# Mutating a minibinder against a Microbacterium helicase-associated domain-containing protein

The target is the helicase-associated domain-containing protein from Microbacterium.

Target sequence: MTAHRKDTPRSAATASRFAQTVGELAAAVRRRDGALPSAGSPDPADVRLARWLAKRRWEAGRGLLSDDRVRLLDRAVPRWRESTHSRAGFEAALAECADWLRSRGHLPRSAGGGPTETRLGRWIVARRYDAGIGRLSLGHAERLDADLDGWRVASAPSRR

Starting binder: MKLTKDEEEELREAFLDIVAEVNADDEEDDEDYDRFYKRLFKEFKKLYLRNPDDENVYPKLHRFVEREIKKYKRRRRRR

Predicted structure:
Amino acid sequence: MTAHRKDTPRSAATASRFAQTVGELAAAVRRRDGALPSAGSPDPADVRLARWLAKRRWEAGRGLLSDDRVRLLDRAVPRWRESTHSRAGFEAALAECADWLRSRGHLPRSAGGGPTETRLGRWIVARRYDAGIGRLSLGHAERLDADLDGWRVASAPSRR
Amino acid sequence: MKLTKDEEEELREAFLDIVAEVNADDEEDDEDYDRFYKRLFKEFKKLYLRNPDDENVYPKLHRFVEREIKKYKRRRRRR
Repeated sequence: MTAHRKDTPRSAATASRFAQTVGELAAAVRRRDGALPSAGSPDPADVRLARWLAKRRWEAGRGLLSDDRVRLLDRAVPRWRESTHSRAGFEAALAECADWLRSRGHLPRSAGGGPTETRLGRWIVARRYDAGIGRLSLGHAERLDADLDGWRVASAPSRR
Repeated sequence: MKLTKDEEEELREAFLDIVAEVNADDEEDDEDYDRFYKRLFKEFKKLYLRNPDDENVYPKLHRFVEREIKKYKRRRRRR
């Protein structure tokens, strides 16, 4: 058998800390009835876990999280890649934006002047930013491409 | 203008994503970072609310967070 390992104490200590944090995350999720910790929580431990998790998701989106660590997270916290809020809201917001596009002939604009159009336009701006930083899942990007033609491009400048 | 609860949660997630990118090569944070990030998010939200209709709002917020984190880290480093 080929011995292929990292013998440094730093690697072992880092691996142990990762597993410990995954355990803490899993415990927090259990306390929250399956929901991921929120950065808006009054509990500082939950806020730190939310930040820790955001970094792991960033790493995963760039191929920087090892397969062993991905498997550990997948096993302990199967929905770790998902936002508790954004996933549920994505389908509803997409449907509203698509209905707007169909009925008005243009995407809703954040500077559109009415509260509904403004809200939907802001949602699109956020998804465009998500795409630009690699935070938008392939599935969500495909849904936006299918249902919201033109969503990737900022609205034409309006005259003031 | 006030954010709905859902809008604020979305903004917090955007903030966390930006922090993750800016701190890509850092390990874990600690309790000193808790107070810093809590204050930073308050300013992040305030800047968002000054011009939430700006289509470039998130790139501007990203640059703000990047500058503030770099400043904070420089102040914390000692020889």

Every structure and outcome here is a computed prediction of the interface, not a measurement.

1. What happens if the binder changes alanine 14 to methionine and aspartate 29 to tyrosine? Ala14, in helix 1, has no stable partner, while Asp29, in a loop, forms a salt bridge with target Arg51. Predicted affinity falls, so the starting design remains the reference, our best design so far. Met14 reaches target Ala126 and Tyr129, but Tyr29 only grazes target Lys55, and binder Asp34 loses its salt bridge to target Arg48. The lost charge pairs may outweigh the added packing.

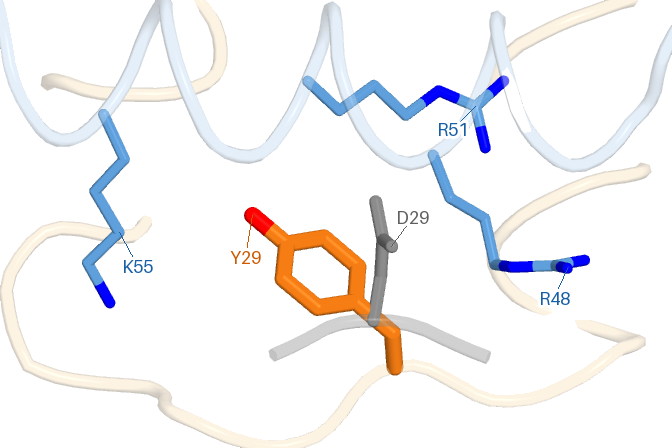
Aspartate 29 to tyrosine near target Arg48, Arg51 and Lys55, with the old side chain gray, the new one orange and target residues blue. In every panel, a dashed line is a polar contact in that particular model; the discussion ignores those that don't recur across predictions.

2. How does the binder respond to changing aspartate 53 to glycine? This loop aspartate rests against target Ser110 and Ala111, with a backbone hydrogen bond to the serine and a salt bridge to target Arg122. The modelled interface improves, and this candidate becomes the reference. Gly53 only brushes the serine and alanine, so its own contacts do not explain the gain. Perhaps a small, flexible residue lets the loop settle more comfortably.

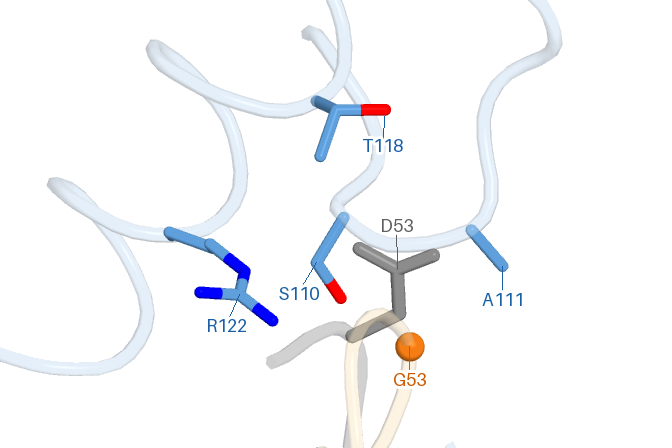
Aspartate 53 to glycine beside target Ser110, Ala111 and Arg122.

3. What follows from changing glutamate 7 to aspartate, glutamate 9 to lysine, aspartate 29 to tyrosine and tyrosine 58 to lysine together? In helix 1, Glu7 meets target Arg119 and Glu9 skims target Ser38. Asp29 pairs with target Arg51, and Tyr58, in helix 3, covers target Val125, Ala126 and Tyr129. Predicted affinity falls steeply. No reliable binding pose emerges, leaving no new contacts to read. Placing charged Lys58 against a largely nonpolar patch is a plausible cause, though any of these mutations could contribute.

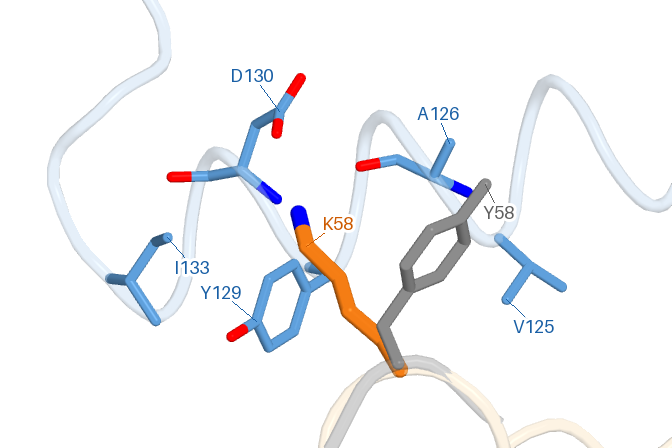
Tyrosine 58 to lysine, overlaid on the reference pose by target Val125, Ala126 and Tyr129.

4. Does it matter if we shorten glutamate 13 to aspartate? This helix 1 residue makes only glancing contact with target Ser83 and His85. Predicted affinity is essentially unchanged, and the reference keeps Glu13. Asp13 sits just as lightly against target Thr84 and His85, suggesting that the reach of this acid matters little here.

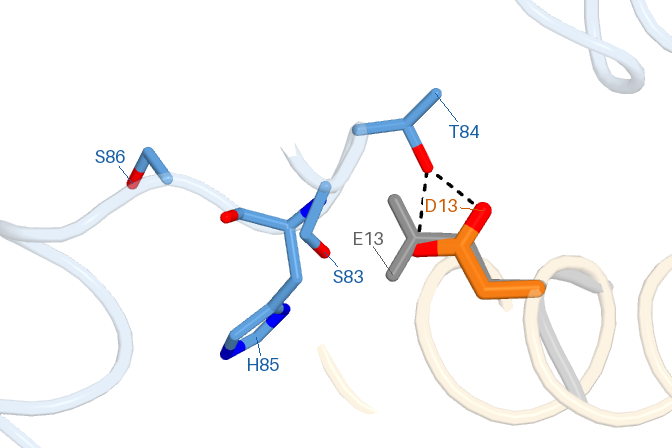
Glutamate 13 to aspartate alongside target Ser83, Thr84 and His85.

5. What about changing aspartate 29 to glutamine, which removes the charge that pairs this binder loop with target Arg51? The modelled interface holds about level, and the mutation is not retained. Gln29 hydrogen bonds to the same arginine and leans on target Arg48. A neutral polar group can apparently stand in for the acid.

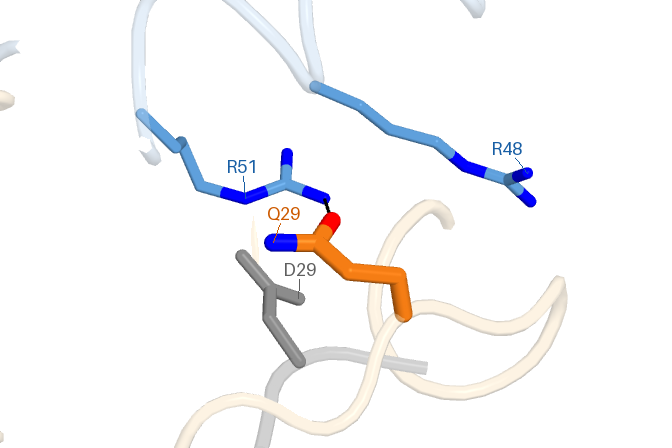
Aspartate 29 to glutamine with target Arg48 and Arg51.

6. In helix 1, binder Glu7 lies against target Arg119, so what should we expect from glutamate 7 to serine? There is no appreciable change in predicted affinity, and the reference stands. The shorter Ser7 hardly reaches that arginine. Nearby, target Arg122 exchanges its hydrogen bond with binder Tyr48 for contacts with binder Asn51 and Val57. This region seems to allow several comparable arrangements.

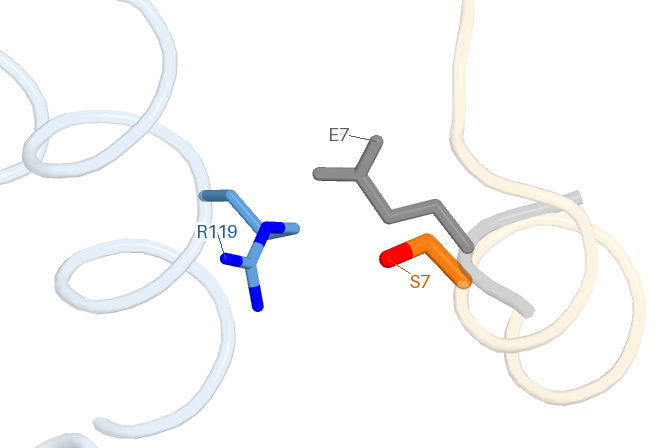
Glutamate 7 to serine next to target Arg119.

7. How does a candidate fare with arginine 12 to lysine and aspartate 29 to tyrosine? Arg12, in helix 1, lies over target Ala39 and Gly40, and Asp29 has its salt bridge to target Arg51. The modelled interface deteriorates. Lys12 preserves the old contacts, whereas Tyr29 rests against target Arg48 and Arg51 without a charge pair, and binder Asp34 again parts from target Arg48. Suspicion falls on the bulky tyrosine, which may disturb this basic patch, although it is never tested alone.

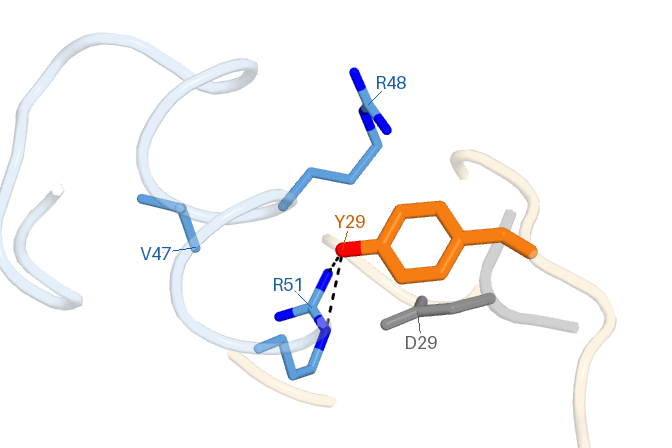
Aspartate 29 to tyrosine among target Val47, Arg48 and Arg51.

8. Where do glutamate 7 to tryptophan, arginine 12 to tyrosine, glutamate 13 to threonine and glutamate 27 to lysine take us? Glu7 touches target Arg119, Arg12 meets target Ala39 and Gly40, and Glu13 skims target Ser83 and His85. The loop residue Glu27 pairs with target Arg56, close to the like charge of target Glu59. Together, the mutations make predicted affinity fall. Trp7 lies along target Arg119 and Arg122, and Thr13 meets target Thr84, but Tyr12 keeps only target Ala39 and Lys27 has no lasting partner. Reversing a charge beside an arginine may be costly, though its share cannot be separated.

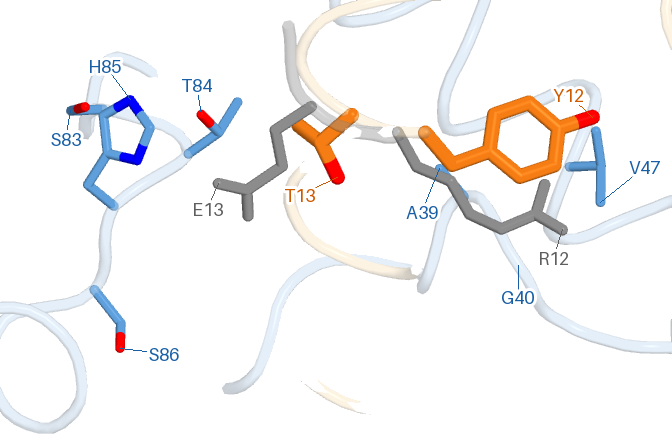
Glutamate 13 to threonine and arginine 12 to tyrosine near target Ala39, Gly40 and Thr84.

9. What results from aspartate 6 to isoleucine, leucine 16 to glutamate, glutamate 21 to tryptophan and proline 52 to tryptophan? In helix 1, Asp6 has no regular partner, Leu16 nestles against target Ala39, Ala50 and Arg51, and Glu21 meets target Trp58. The loop's Pro52 brushes target Ser110, Thr118 and Arg122. The modelled interface deteriorates sharply. Ile6 stays unengaged, neither tryptophan finds a new partner, and Glu16 retains only target Ala39. Binder Asn23 and Asp34 also lose contacts. One likely contributor is the acid at position 16, since shielding a charge from water is unfavorable.

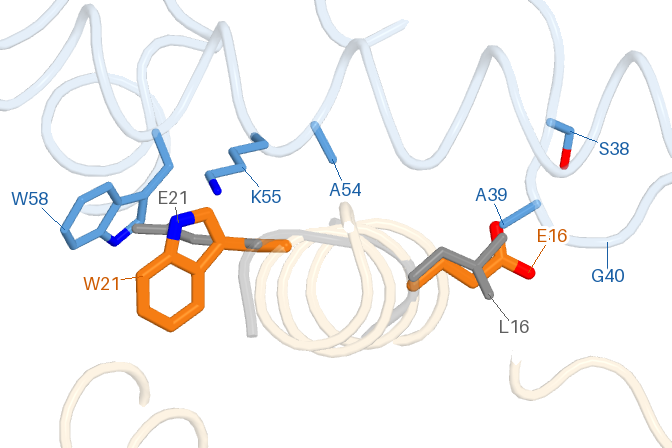
Leucine 16 to glutamate and glutamate 21 to tryptophan near target Ala39, Lys55 and Trp58, with the reference overlaid on the new pose.

10. And if we combine leucine 3 to glutamate, leucine 16 to alanine, glutamate 31 to threonine and asparagine 51 to threonine? Leu3, near the binder's start, grazes target Arg122, and Leu16 sits against target Ala39, Ala50 and Arg51. In helix 2, Glu31 just reaches target Arg48 and Asn51 has no consistent contact. Predicted affinity falls. Glu3 and both threonines lack steady partners, while Ala16 only skims target Ala54. Lost hydrophobic bulk at position 16 is the simplest reading, though not an isolated one.

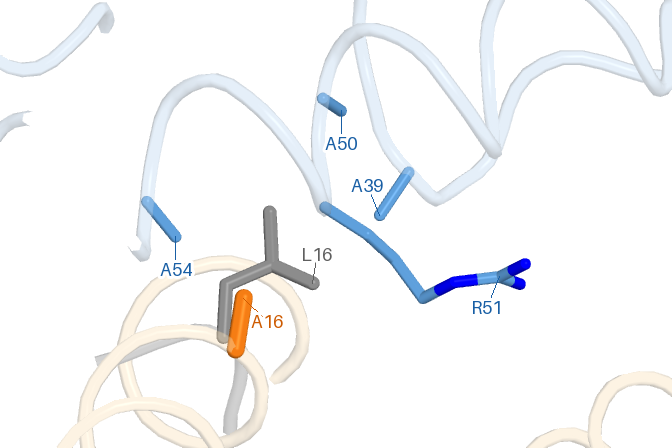
Leucine 16 to alanine facing target Ala39, Ala50, Arg51 and Ala54.

11. What is the effect of alanine 20 to serine with aspartate 29 to serine? Ala20, in helix 1, fits against target Ala54 and Lys55, while Asp29 pairs with target Arg51. Predicted affinity stays about where it is, and neither mutation carries forward. Ser20 contacts target Lys55 and Trp58, and Ser29 hydrogen bonds to the arginine, as glutamine does. Staying small at position 20 and keeping a polar link at 29 probably preserves the fit.

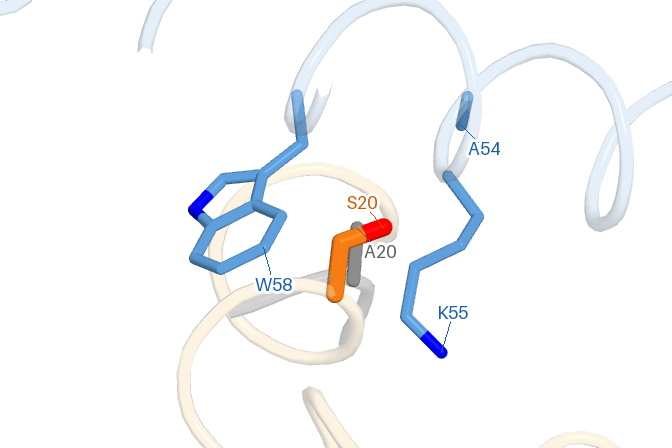
Alanine 20 to serine by target Ala54, Lys55 and Trp58.

12. How do methionine 1 to arginine and glutamate 13 to alanine play out? The terminal Met1 lightly touches target Thr118 and Arg122, as Glu13 does target Ser83 and His85. The modelled interface is much the same, so the reference stays. Arg1 merely brushes target Thr118 and Arg119, and Ala13 settles against target His85. Neither original side chain appears to bear much load in this reference.

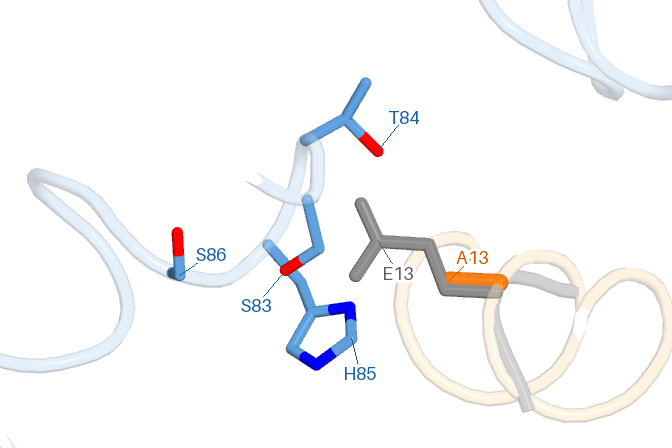
Glutamate 13 to alanine beside target Ser83, Thr84 and His85.

13. Binder Tyr58 spans target Val125, Ala126 and Tyr129, so what does tyrosine 58 to valine do on its own? Predicted affinity falls. Val58 makes no persistent contact with the target. Hydrophobic character alone seems insufficient: valine branches close to the backbone and is probably too short to reach this patch from helix 3.

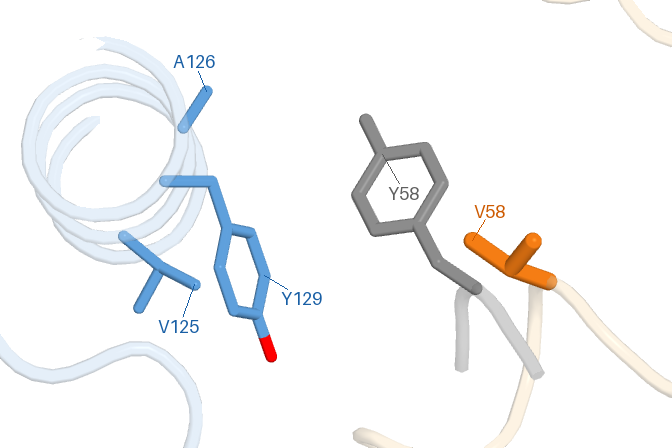
Tyrosine 58 to valine opposite target Val125, Ala126 and Tyr129.

14. What comes of glutamate 10 to tyrosine, leucine 16 to phenylalanine, aspartate 17 to phenylalanine and proline 52 to alanine? Along helix 1, Glu10 and Asp17 form salt bridges with target Arg127 and Arg135 respectively, and Leu16 meets target Ala39, Ala50 and Arg51. Pro52 grazes target Ser110, Thr118 and Arg122. Predicted affinity rises, and all these mutations enter the reference. Tyr10 lies against target Ala126 and Asp130, hydrogen bonding to the alanine's backbone and to the aspartate. Phe16 retains target Ala39 and Arg51, Phe17 engages target Trp58, Ile133 and Arg135, and Ala52 meets target Arg122. Broad aromatic packing may more than repay the lost salt bridges, but no single mutation can claim the gain.

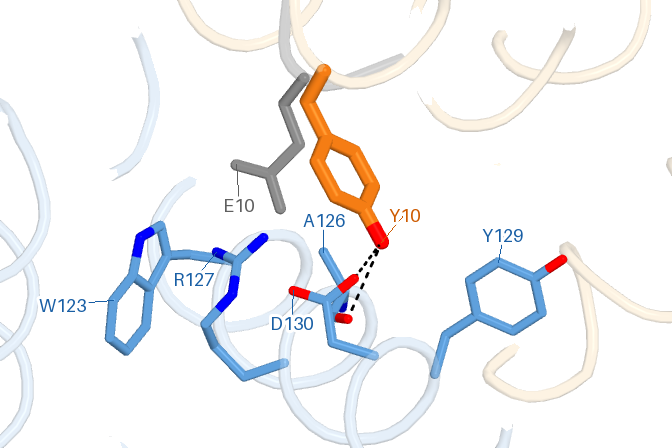
Glutamate 10 to tyrosine with target Ala126, Arg127 and Asp130.

15. Which way do alanine 14 to serine and tyrosine 58 to leucine move things? Ala14 now just reaches target Tyr129, and Tyr58 still covers target Val125, Ala126 and Tyr129. The modelled interface improves, making this candidate the reference. Ser14 hydrogen bonds to target Arg135, and Leu58 keeps the tyrosine's partners, although binder Glu21 and Glu27 lose salt bridges. Leucine presumably has the reach that valine lacks without lysine's charge, while serine adds a polar link in little space. Either or both could account for the result.

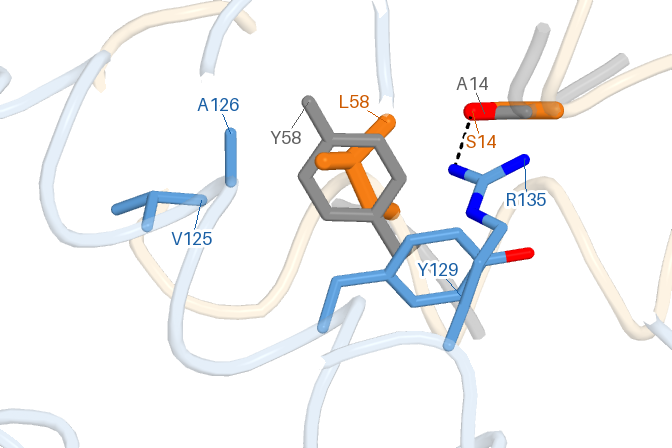
Tyrosine 58 to leucine and alanine 14 to serine near target Val125, Ala126, Tyr129 and Arg135.

16. What happens with aspartate 6 to glycine, now that this helix 1 residue rests on target Thr84? Predicted affinity scarcely moves, and the reference keeps Asp6. Gly6 only skims target Thr84 and His85, and binder Glu13 loses a salt bridge to target Arg87. These contacts seem to contribute little overall.

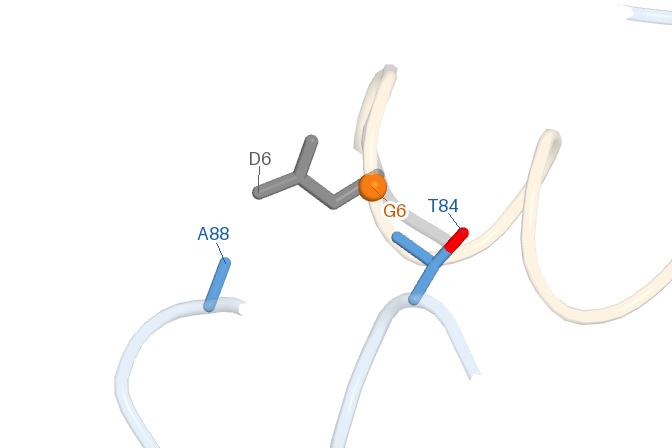
Aspartate 6 to glycine next to target Thr84 and Ala88.

17. How does the binder take serine 14 to leucine, phenylalanine 17 to proline, glutamate 28 to aspartate and glycine 53 to glutamate? Ser14 hydrogen bonds to target Arg135, and Phe17 sits among target Arg57, Trp58, Ile133 and Arg135. In the loops, Glu28 has no stable partner and Gly53 makes a backbone hydrogen bond to target Ser110. The modelled interface deteriorates severely. Leu14 trades the serine's bond for contact with target Tyr129, and Pro17 only grazes target Ala54, Trp58 and Arg135. Asp28 remains unengaged, while Glu53 keeps the backbone bond and leans on target Ser110 and Ala111. Proline is the leading suspect in this group, since it removes the aromatic ring and tends to disrupt helices.

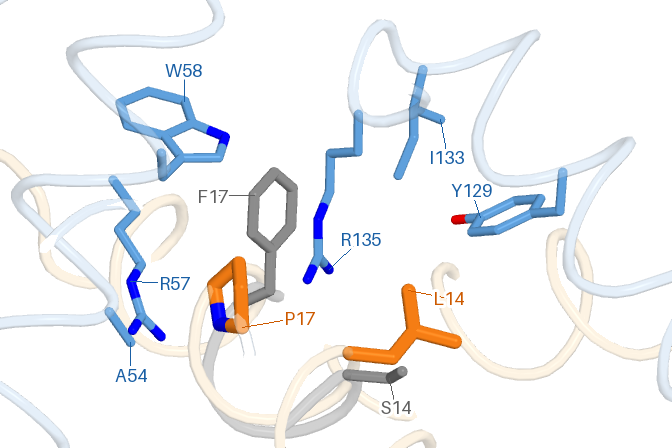
Phenylalanine 17 to proline and serine 14 to leucine among target Trp58, Tyr129, Ile133 and Arg135.

The best design overall is candidate 15, whose interface is confidently modelled and whose predicted affinity is far above that of the start. It carries Gly53 from candidate 2, then Tyr10, Phe16, Phe17 and Ala52 from candidate 14, and its own Ser14 and Leu58.

Final binder: MKLTKDEEEYLRESFFFIVAEVNADDEEDDEDYDRFYKRLFKEFKKLYLRNAGDENVLPKLHRFVEREIKKYKRRRRRR

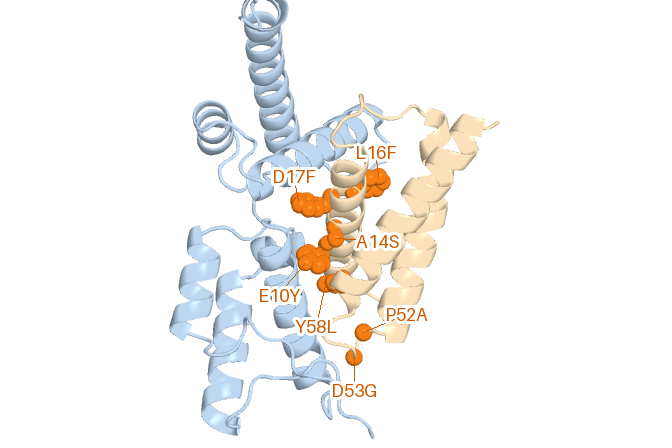
The whole final complex, with the target pale blue, the binder pale orange and side chains that differ from the start as orange spheres.

What, then, does this target want from a binder? The predictions favor an aromatic face on helix 1: Tyr10 against target Ala126 and Asp130, Phe16 against target Ala39 and Arg51, and Phe17 among target Trp58, Ile133 and Arg135, with a small polar Ser14 bonding to that last arginine. On helix 3, they favor an uncharged side chain at position 58, leucine or tyrosine, long enough to reach target Val125, Ala126 and Tyr129. In the preceding binder loop they favor Gly53, the only gain traced to a single mutation; the others are supported as combinations.

Binder position 29 is best kept polar and able to bond with target Arg51, with aspartate, glutamine and serine faring alike, while positions 6, 7 and 13 tolerate smaller residues. The predictions argue against valine at 58. Less directly, because these come with other mutations, they also argue against lysine at 58, alanine or glutamate at 16, proline at 17, bulky nonpolar residues at 14 and tyrosine at 29.